Nanobody design against an acylphosphatase

The target is an acylphosphatase from a Poribacteria bacterium.

Target sequence: MVVAFDVRVSGRVQGVGYRYYARACADTAGVAGYVRNVPNGMVEAVIVGSAEACDEMLRALRKGPLGGRVDDVTAHRLSPPPRYDDFRVTY

Starting nanobody, numbered sequentially along the chain: QVQLVESGGGLVQAEGSLRLSCLVSGDTSSAIAMGWYRQAPGKQREFVARIFRSGSTYYADSVRGRFTISKDNSKKTLYLQMGSLQPEDTAVYYCRLNGYSIYWGQGTQVTVSS

Computed backbone of the complex, before any changes:
């Protein structure tokens, strides 16, 4: 079953390579969607894939890159799941 | 559902080339990505390469520049072209499809001799 989540990440997560970290993790887990910085200092992502792949991705997003600090990750299920053909860094 | 059948494995000399195929059957309309993984004896299965529906490709660092993933939608076949093979590439290679579920093939053995 394909599932999707709207994910928000707070902490020291902009300007620390978080979006490129997220792209690498999405490539490994095999999820589609996007990641972007938002004006309030958070990172926003949409992730789409199997439940197993999304769980792997969420664990990676909670860890974050070595140069950052993840304070909180919230995820809300999207229904119906949007369709994406790959995972992209957007602006 | 979805079935994946790998072929093209075998014994090859170092610096040689080999092309793996993965024939896909069943309903793939939910597929987001397909890829190759490998597992050497006594090691964890590791990511090798992935191709998304868009055609975007990604490679593990250990194979970048030597391996090429591709697909032929008309033949429902995923390929892995492996070049400049080394003994450390010896492993069982698995095809994987990410869709409604994760589907794995049975694997094909690749053995690279020095």
């Amino acid at each position: 079953m394909v599932v999707a989540f709207d994910v928000r990440v707070s902490g020291r997560v902009q300007g620390v390579g978080y979006r490129y970290y997220a792209r690498a993790c999405a490539d490994t887990a095999g999820v589609a969607g996007y990641v972007r910085n938002v004006p309030n200092g958070m990172v926003e992502a949409v992730i789409v894939g199997s439940a197993e792949a999304c769980d792997e991705m969420l664990r990676a997003l909670r860890k974050g890159p070595l140069g950052g600090r993840v304070d909180d990750v919230t995820a809300h299920r999207l229904s119906p799941p949007p369709r994406y053909d790959d995972f992209r860094v957007t602006y | 559902q979805v079935q994946l059948v790998e072929s093209g494995g075998g014994l090859v000399q170092a610096e040689g080339s080999l092309r793996l195929s993965c024939l896909v059957s069943g309903d793939t309309s939910s597929a987001i990505a397909m890829g190759w993984y490998r597992q050497a004896p006594g090691k964890q299965r590791e990511f090798v390469a992935r191709i998304f529906r868009s055609g975007s490709t990604y490679y593990a660092d250990s194979v970048r520049g030597r391996f090429t993933i591709s697909k032929d939608n008309s033949k429902k076949t995923l390929y892995l072209q492996m070049g400049s093979l080394q003994p450390e590439d010896t492993a069982v290679y698995y095809c994987r499809l990410n869709g409604y579920s994760i589907y794995w093939g049975q694997g094909t053995q690749v053995t690279v001799s020095s």

Every structure and binding outcome described here is computed, not measured.

Candidate 1. The edits are F52W in CDR2 and Y100G in CDR3, made in a starting design that has no reliable pose and so no contacts to report. With both in place, the target is predicted to be engaged better. W52 lies against target A26, D27 and D86, and G100 forms a backbone hydrogen bond with target M1. The larger ring may anchor CDR2 while glycine lets CDR3 approach, but their effects cannot be separated. This becomes the parent.

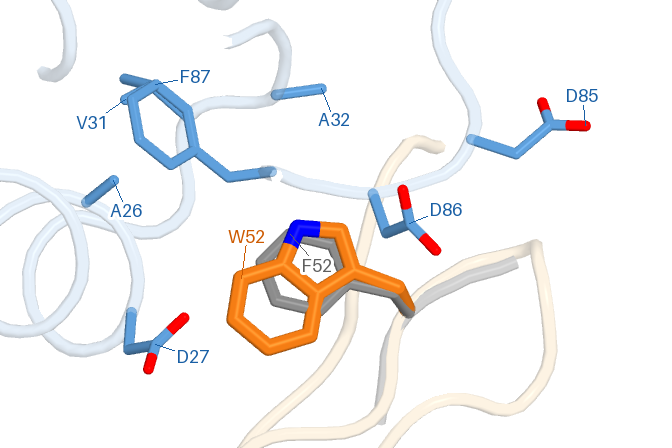
F52W beside target A26, D27 and D86, with the old side chain in gray, the new one in orange and target residues in blue. Here and below, any dashes link polar atoms that lie close in one sampled model; only those that persist from model to model count as bonds in the text.

Candidate 2. W52N replaces the tryptophan resting on target A26, D27 and D86. The binder is expected to bind far worse than the parent. No reliable pose remains, probably because a small polar amide cannot cover the surface that the indole ring does. W52 stays.

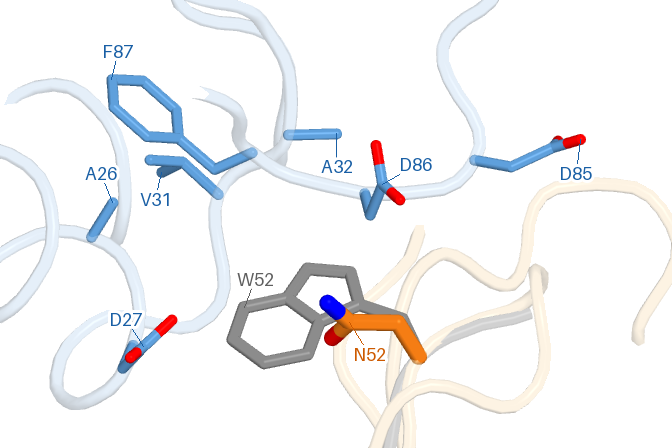
W52N with target A26, D27 and D86.

Candidate 3. S30M changes a CDR1 serine that grazes target V2, and I102K a CDR3 isoleucine that leans on target E52. In silico, the pair should lower affinity. M30 makes fuller contact with V2, but K102 hardly reaches E52 despite their opposite charges. Binder R96 and N98 also lose their hydrogen bonds to the target backbone at A29 and G30. CDR3 may be loosened, though either edit could be responsible, and neither is kept.

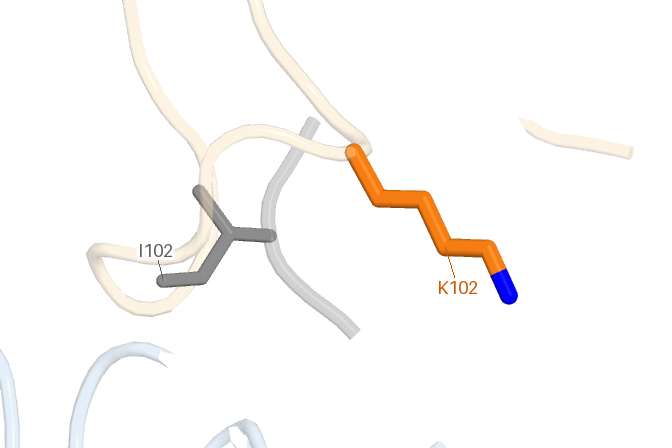
I102K, with the old binder laid onto the new pose and no target residue close enough to draw.

Candidate 4. N98D alters a CDR3 asparagine that hydrogen bonds to the backbone of target A29 and G30. This variant's predicted binding is far stronger than the parent's. D98 only brushes those residues, so its contacts do not explain the gain. The added negative charge might help organize the loop near binder R96, but that is conjecture. The edit is carried forward.

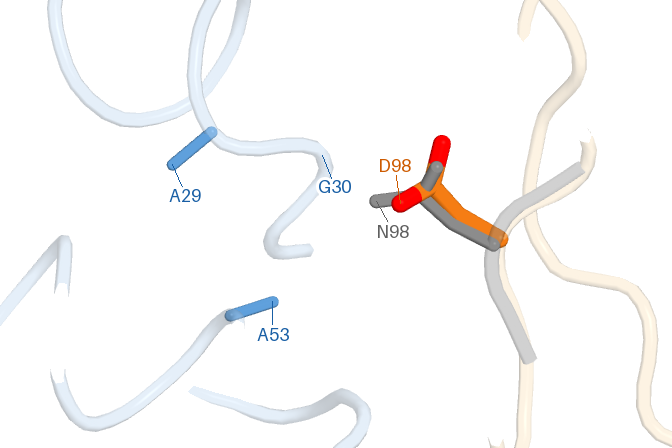
N98D with target A29, G30 and A53.

Candidate 5. R50K changes a CDR2 arginine that hydrogen bonds to the backbone of target D27 and lies against target G30. The computed verdict is an impaired binder. K50 keeps the bond and rests on D27, while binder D98 takes up contact with G30. Since the charge is unchanged, arginine's broad, flat tip probably fits here better than a lysine amine. R50 stays.

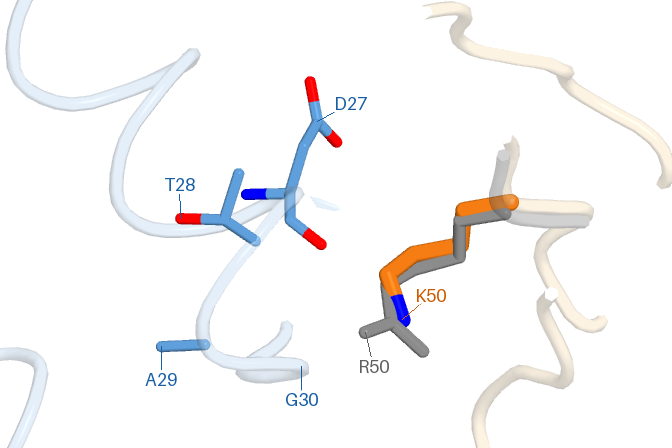
R50K with target D27 through G30.

Candidate 6. Y58V shortens a CDR2 residue that contacts target A24 and D27. If it is applied, modelled binding goes up. V58 touches only D27, and binder W52 loses a hydrogen bond to that aspartate. The contacts offer no clear reason, although the tyrosine ring may sit awkwardly against the target helix. This becomes the parent.

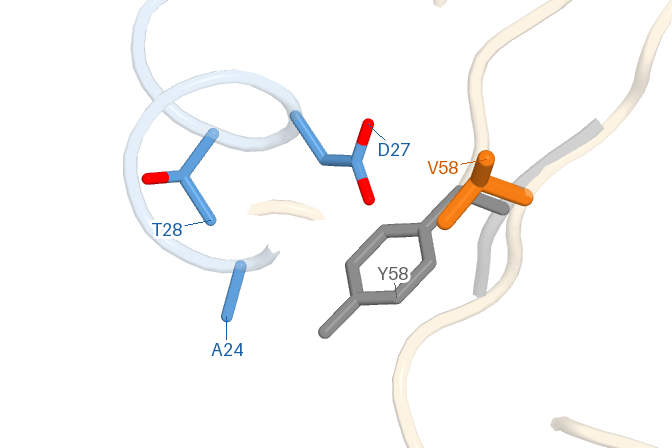
Y58V with target A24, D27 and T28.

Candidate 7. I102T replaces the isoleucine now nestled against target E52 and A53. With it in place, the target is predicted to be engaged far worse than by the parent. T102 hydrogen bonds to target S50, and binder R50 gains a bond to the backbone of target T28. However, binder R53 loses its backbone bond with target D85, and binder S56 its bond to target D86. Losing the nonpolar contact seems to shift the binder enough to disturb CDR2. I102 stays.

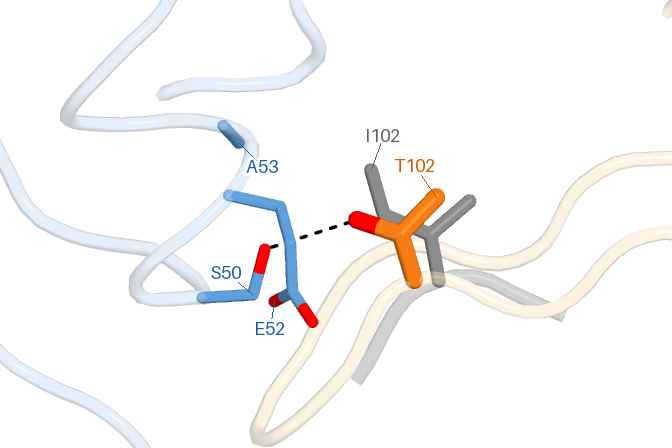
I102T with target S50, E52 and A53.

Candidate 8. W52Y changes the ring that now covers target G30, V31, A32 and D86, and G100V the glycine whose backbone bonds to target M1. The binder is expected to bind far worse. Y52 hydrogen bonds to target D27 and the V31 backbone and lies against D85 and D86, while V100 touches M1 without the backbone bond. Binder R53 loses its backbone bond with D85, and binder S54 trades its hold on D86 for a bond to the D85 backbone. The new polar contacts apparently cannot replace the original fit, though the blame cannot be divided. Both edits are dropped.

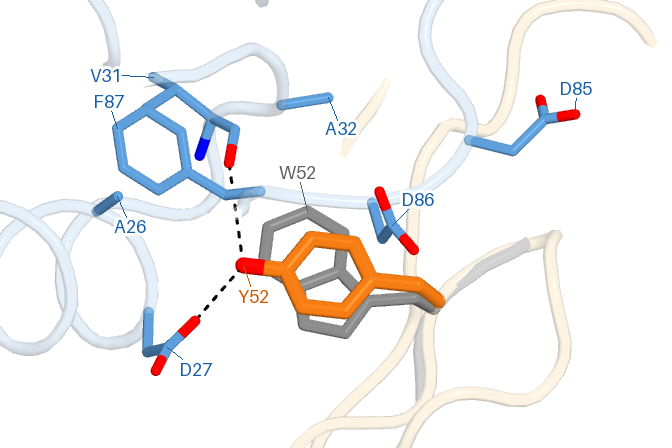
W52Y with target D27, V31, A32, D85 and D86.

Candidate 9. The edits are R53K and R96F. In CDR2, R53 forms a salt bridge and a backbone bond with target D85 and also bonds to the target Y84 backbone. In CDR3, R96 bonds to the backbone of target A29. In silico, the pair should lower affinity sharply. The model finds no dependable pose. Lysine offers fewer hydrogen bond donors than arginine and the phenylalanine side chain none, so either loss could matter. Both arginines stay.

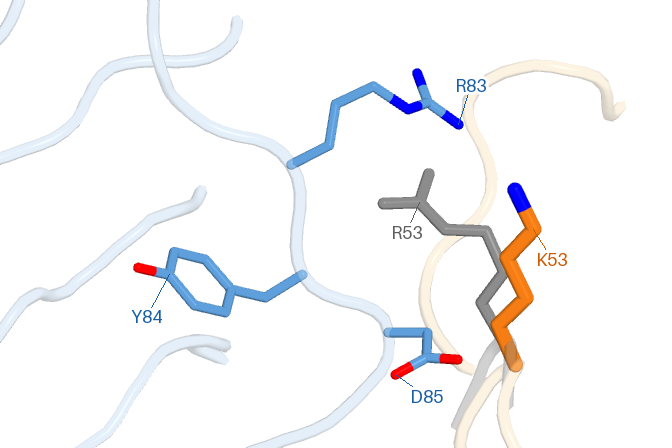
R53K with target R83, Y84 and D85.

Candidate 10. I32T changes a CDR1 isoleucine resting on target V48, and S101K a CDR3 serine at the fringe of target M1 and S50. Predicted binding is weaker than the parent's. T32 leaves V48 and only skims target G30, Y84 and D85, while K101 remains peripheral. Binder W52 gains a hydrogen bond to target D27, but binder S56 loses its bond to target D86. The lost hydrophobic contact is a plausible cause, though it is not isolated. Neither edit is kept.

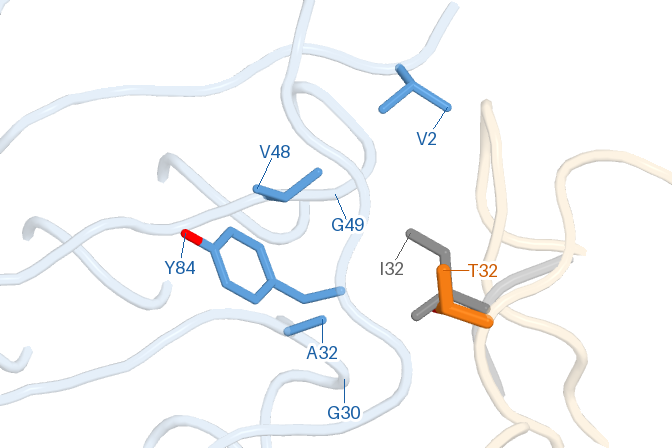
I32T with target G30, V48 and Y84.

Candidate 11. S101R alone replaces the serine that brushes target M1 and S50. The computed verdict is a roughly equivalent binder. R101 just reaches S50, and binder I102 loses contact with target A53. Position 101 appears to tolerate a long positive side chain, which points tentatively to I32T as the problem in candidate 10. The parent is unchanged.

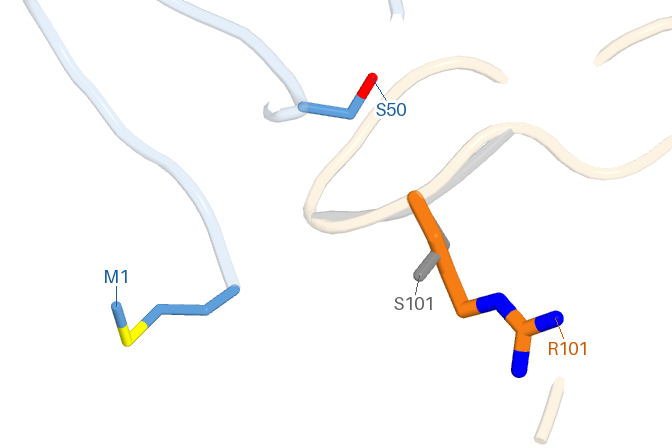
S101R with target M1 and S50.

Candidate 12. W52M replaces the tryptophan spanning target G30, V31, A32 and D86. If it is applied, modelled binding goes down steeply. As with asparagine, no settled pose emerges. Hydrophobicity alone seems insufficient, and the site probably needs a broad, rigid ring. W52 stays.

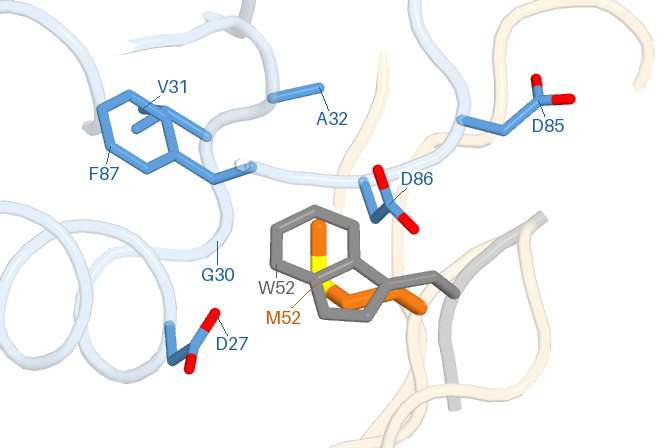
W52M with target G30, V31, A32 and D86.

Candidate 13. W52F and R53S change that same tryptophan and the arginine paired with target D85. With both in place, the target is predicted to be engaged far worse. F52 touches D85 and D86 but leaves target G30 through A32, and S53 makes no lasting contact. Binder S54 loses its bonds to D85 and D86, binder I32 slides from target V48 to V2, and framework F47 meets target D27. Shrinking two adjacent anchors probably unseats CDR2, with each edit's share unknown. Both are dropped.

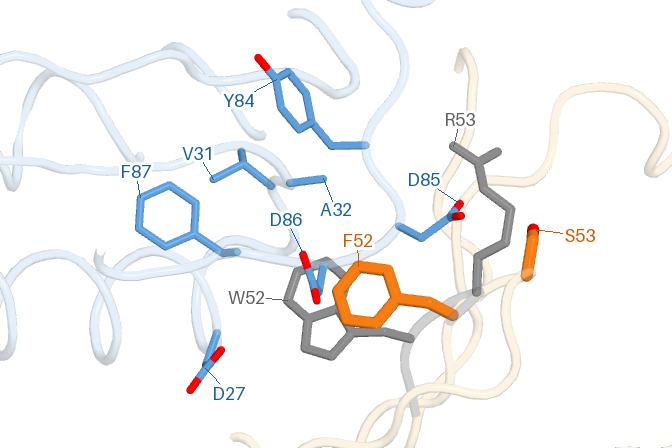
W52F and R53S with target V31, A32, Y84, D85 and D86.

Candidate 14. R96N changes the arginine bonded to the target A29 backbone, and I102T the isoleucine against target E52 and A53. The binder is expected to bind far worse. N96 has no consistent target contact. As in candidate 7, T102 bonds to target S50, binder R50 bonds to the target T28 backbone, and binder R53 loses its backbone bond with target D85. I102T could account for the drop alone, so the cost of R96N is uncertain. Neither is kept.

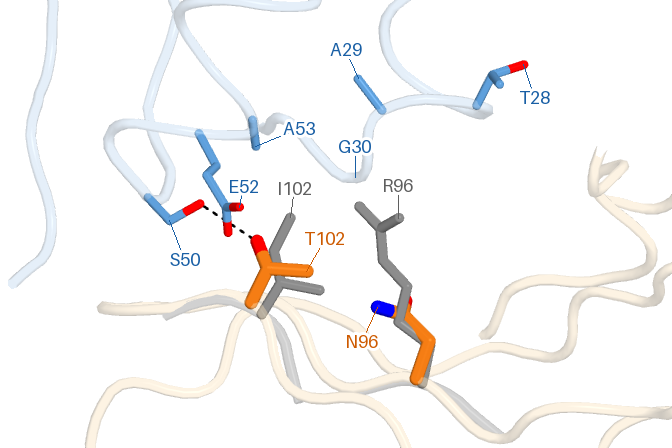
R96N and I102T with target A29, S50, E52 and A53.

Candidate 15. S56N changes a CDR2 serine hydrogen bonded to target D86, and V58R the valine touching target D27. In silico, the pair should raise affinity. N56 preserves the D86 bond. R58 forms a salt bridge with D27 and lies along target R23, despite their like charges. Binder F47 gains contact with D27, and W52 extends to target A26 and F87. The salt bridge and wider ring contact are likely contributors, although neither edit is tested alone. Both are carried forward.

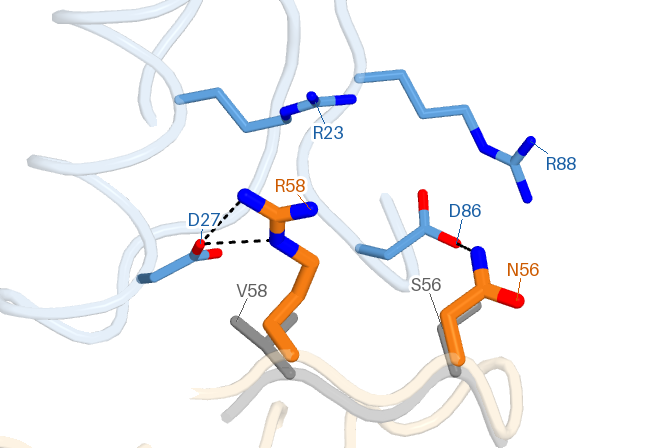
S56N and V58R with target R23, D27, D86 and R88.

Candidate 16. S54F replaces a CDR2 serine that sits against target D85 and D86, with a backbone bond to the former and a hydrogen bond to the latter. Predicted binding is about on par with the parent's. F54 rests on target R83 and D85 and still bonds to D85 through its backbone, but gives up D86. Binder Y37 gains contacts with target D27 and T28, and W52 with D85. Meanwhile binder I32, F47 and W52 lose target V48, T28 and A26, respectively. Gains and losses seem to cancel, and S54 stays.

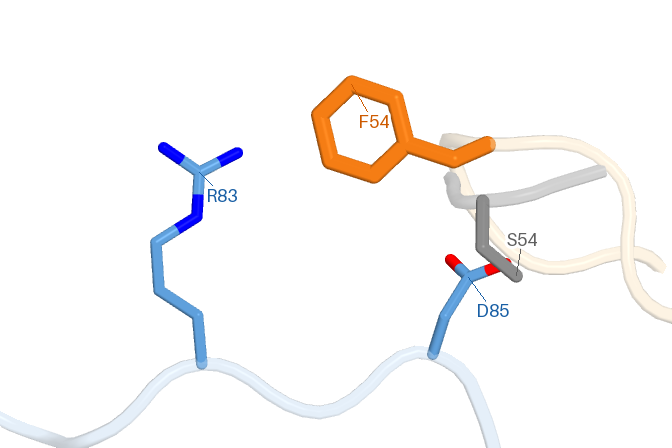
S54F with target R83 and D85, the old binder laid onto the new pose.

The best design is candidate 15, carrying F52W, S56N, Y58R, N98D and Y100G relative to the start. It has a confidently modelled interface and is predicted to bind far better than the starting nanobody.

Final sequence: QVQLVESGGGLVQAEGSLRLSCLVSGDTSSAIAMGWYRQAPGKQREFVARIWRSGNTRYADSVRGRFTISKDNSKKTLYLQMGSLQPEDTAVYYCRLDGGSIYWGQGTQVTVSS

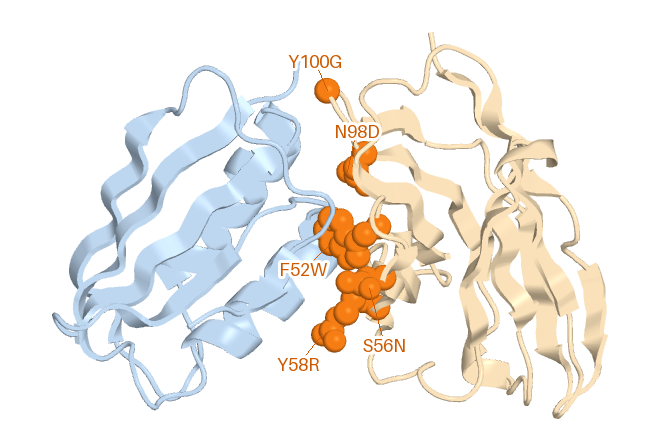
The final complex, with the target in pale blue, the binder in pale orange and side chains that differ from the start as orange spheres.

The predictions favor a binder centered on tryptophan at position 52, covering target A26, G30 through A32, D86 and F87. Around it they favor side chains that complement the target's aspartates and exposed backbone: R53 at D85, polar S54 and N56 at D86, R58 at D27, and R50 and R96 at the backbone of D27 and A29. Nonpolar I102 suits target E52 and A53, and I32 probably suits V48. In CDR3, aspartate is strongly preferred to asparagine at 98, for unclear reasons, and G100 bonds to the backbone of target M1. The evidence for binder positions 32, 53, 56, 96 and 100, and for arginine at 58, comes only from paired edits.

Binder position 101 tolerates arginine and 54 tolerates phenylalanine, with no predicted gain. The models argue against a smaller residue at 52, lysine at 50 and a polar residue at 102, and against trading a close nonpolar fit for extra hydrogen bonds.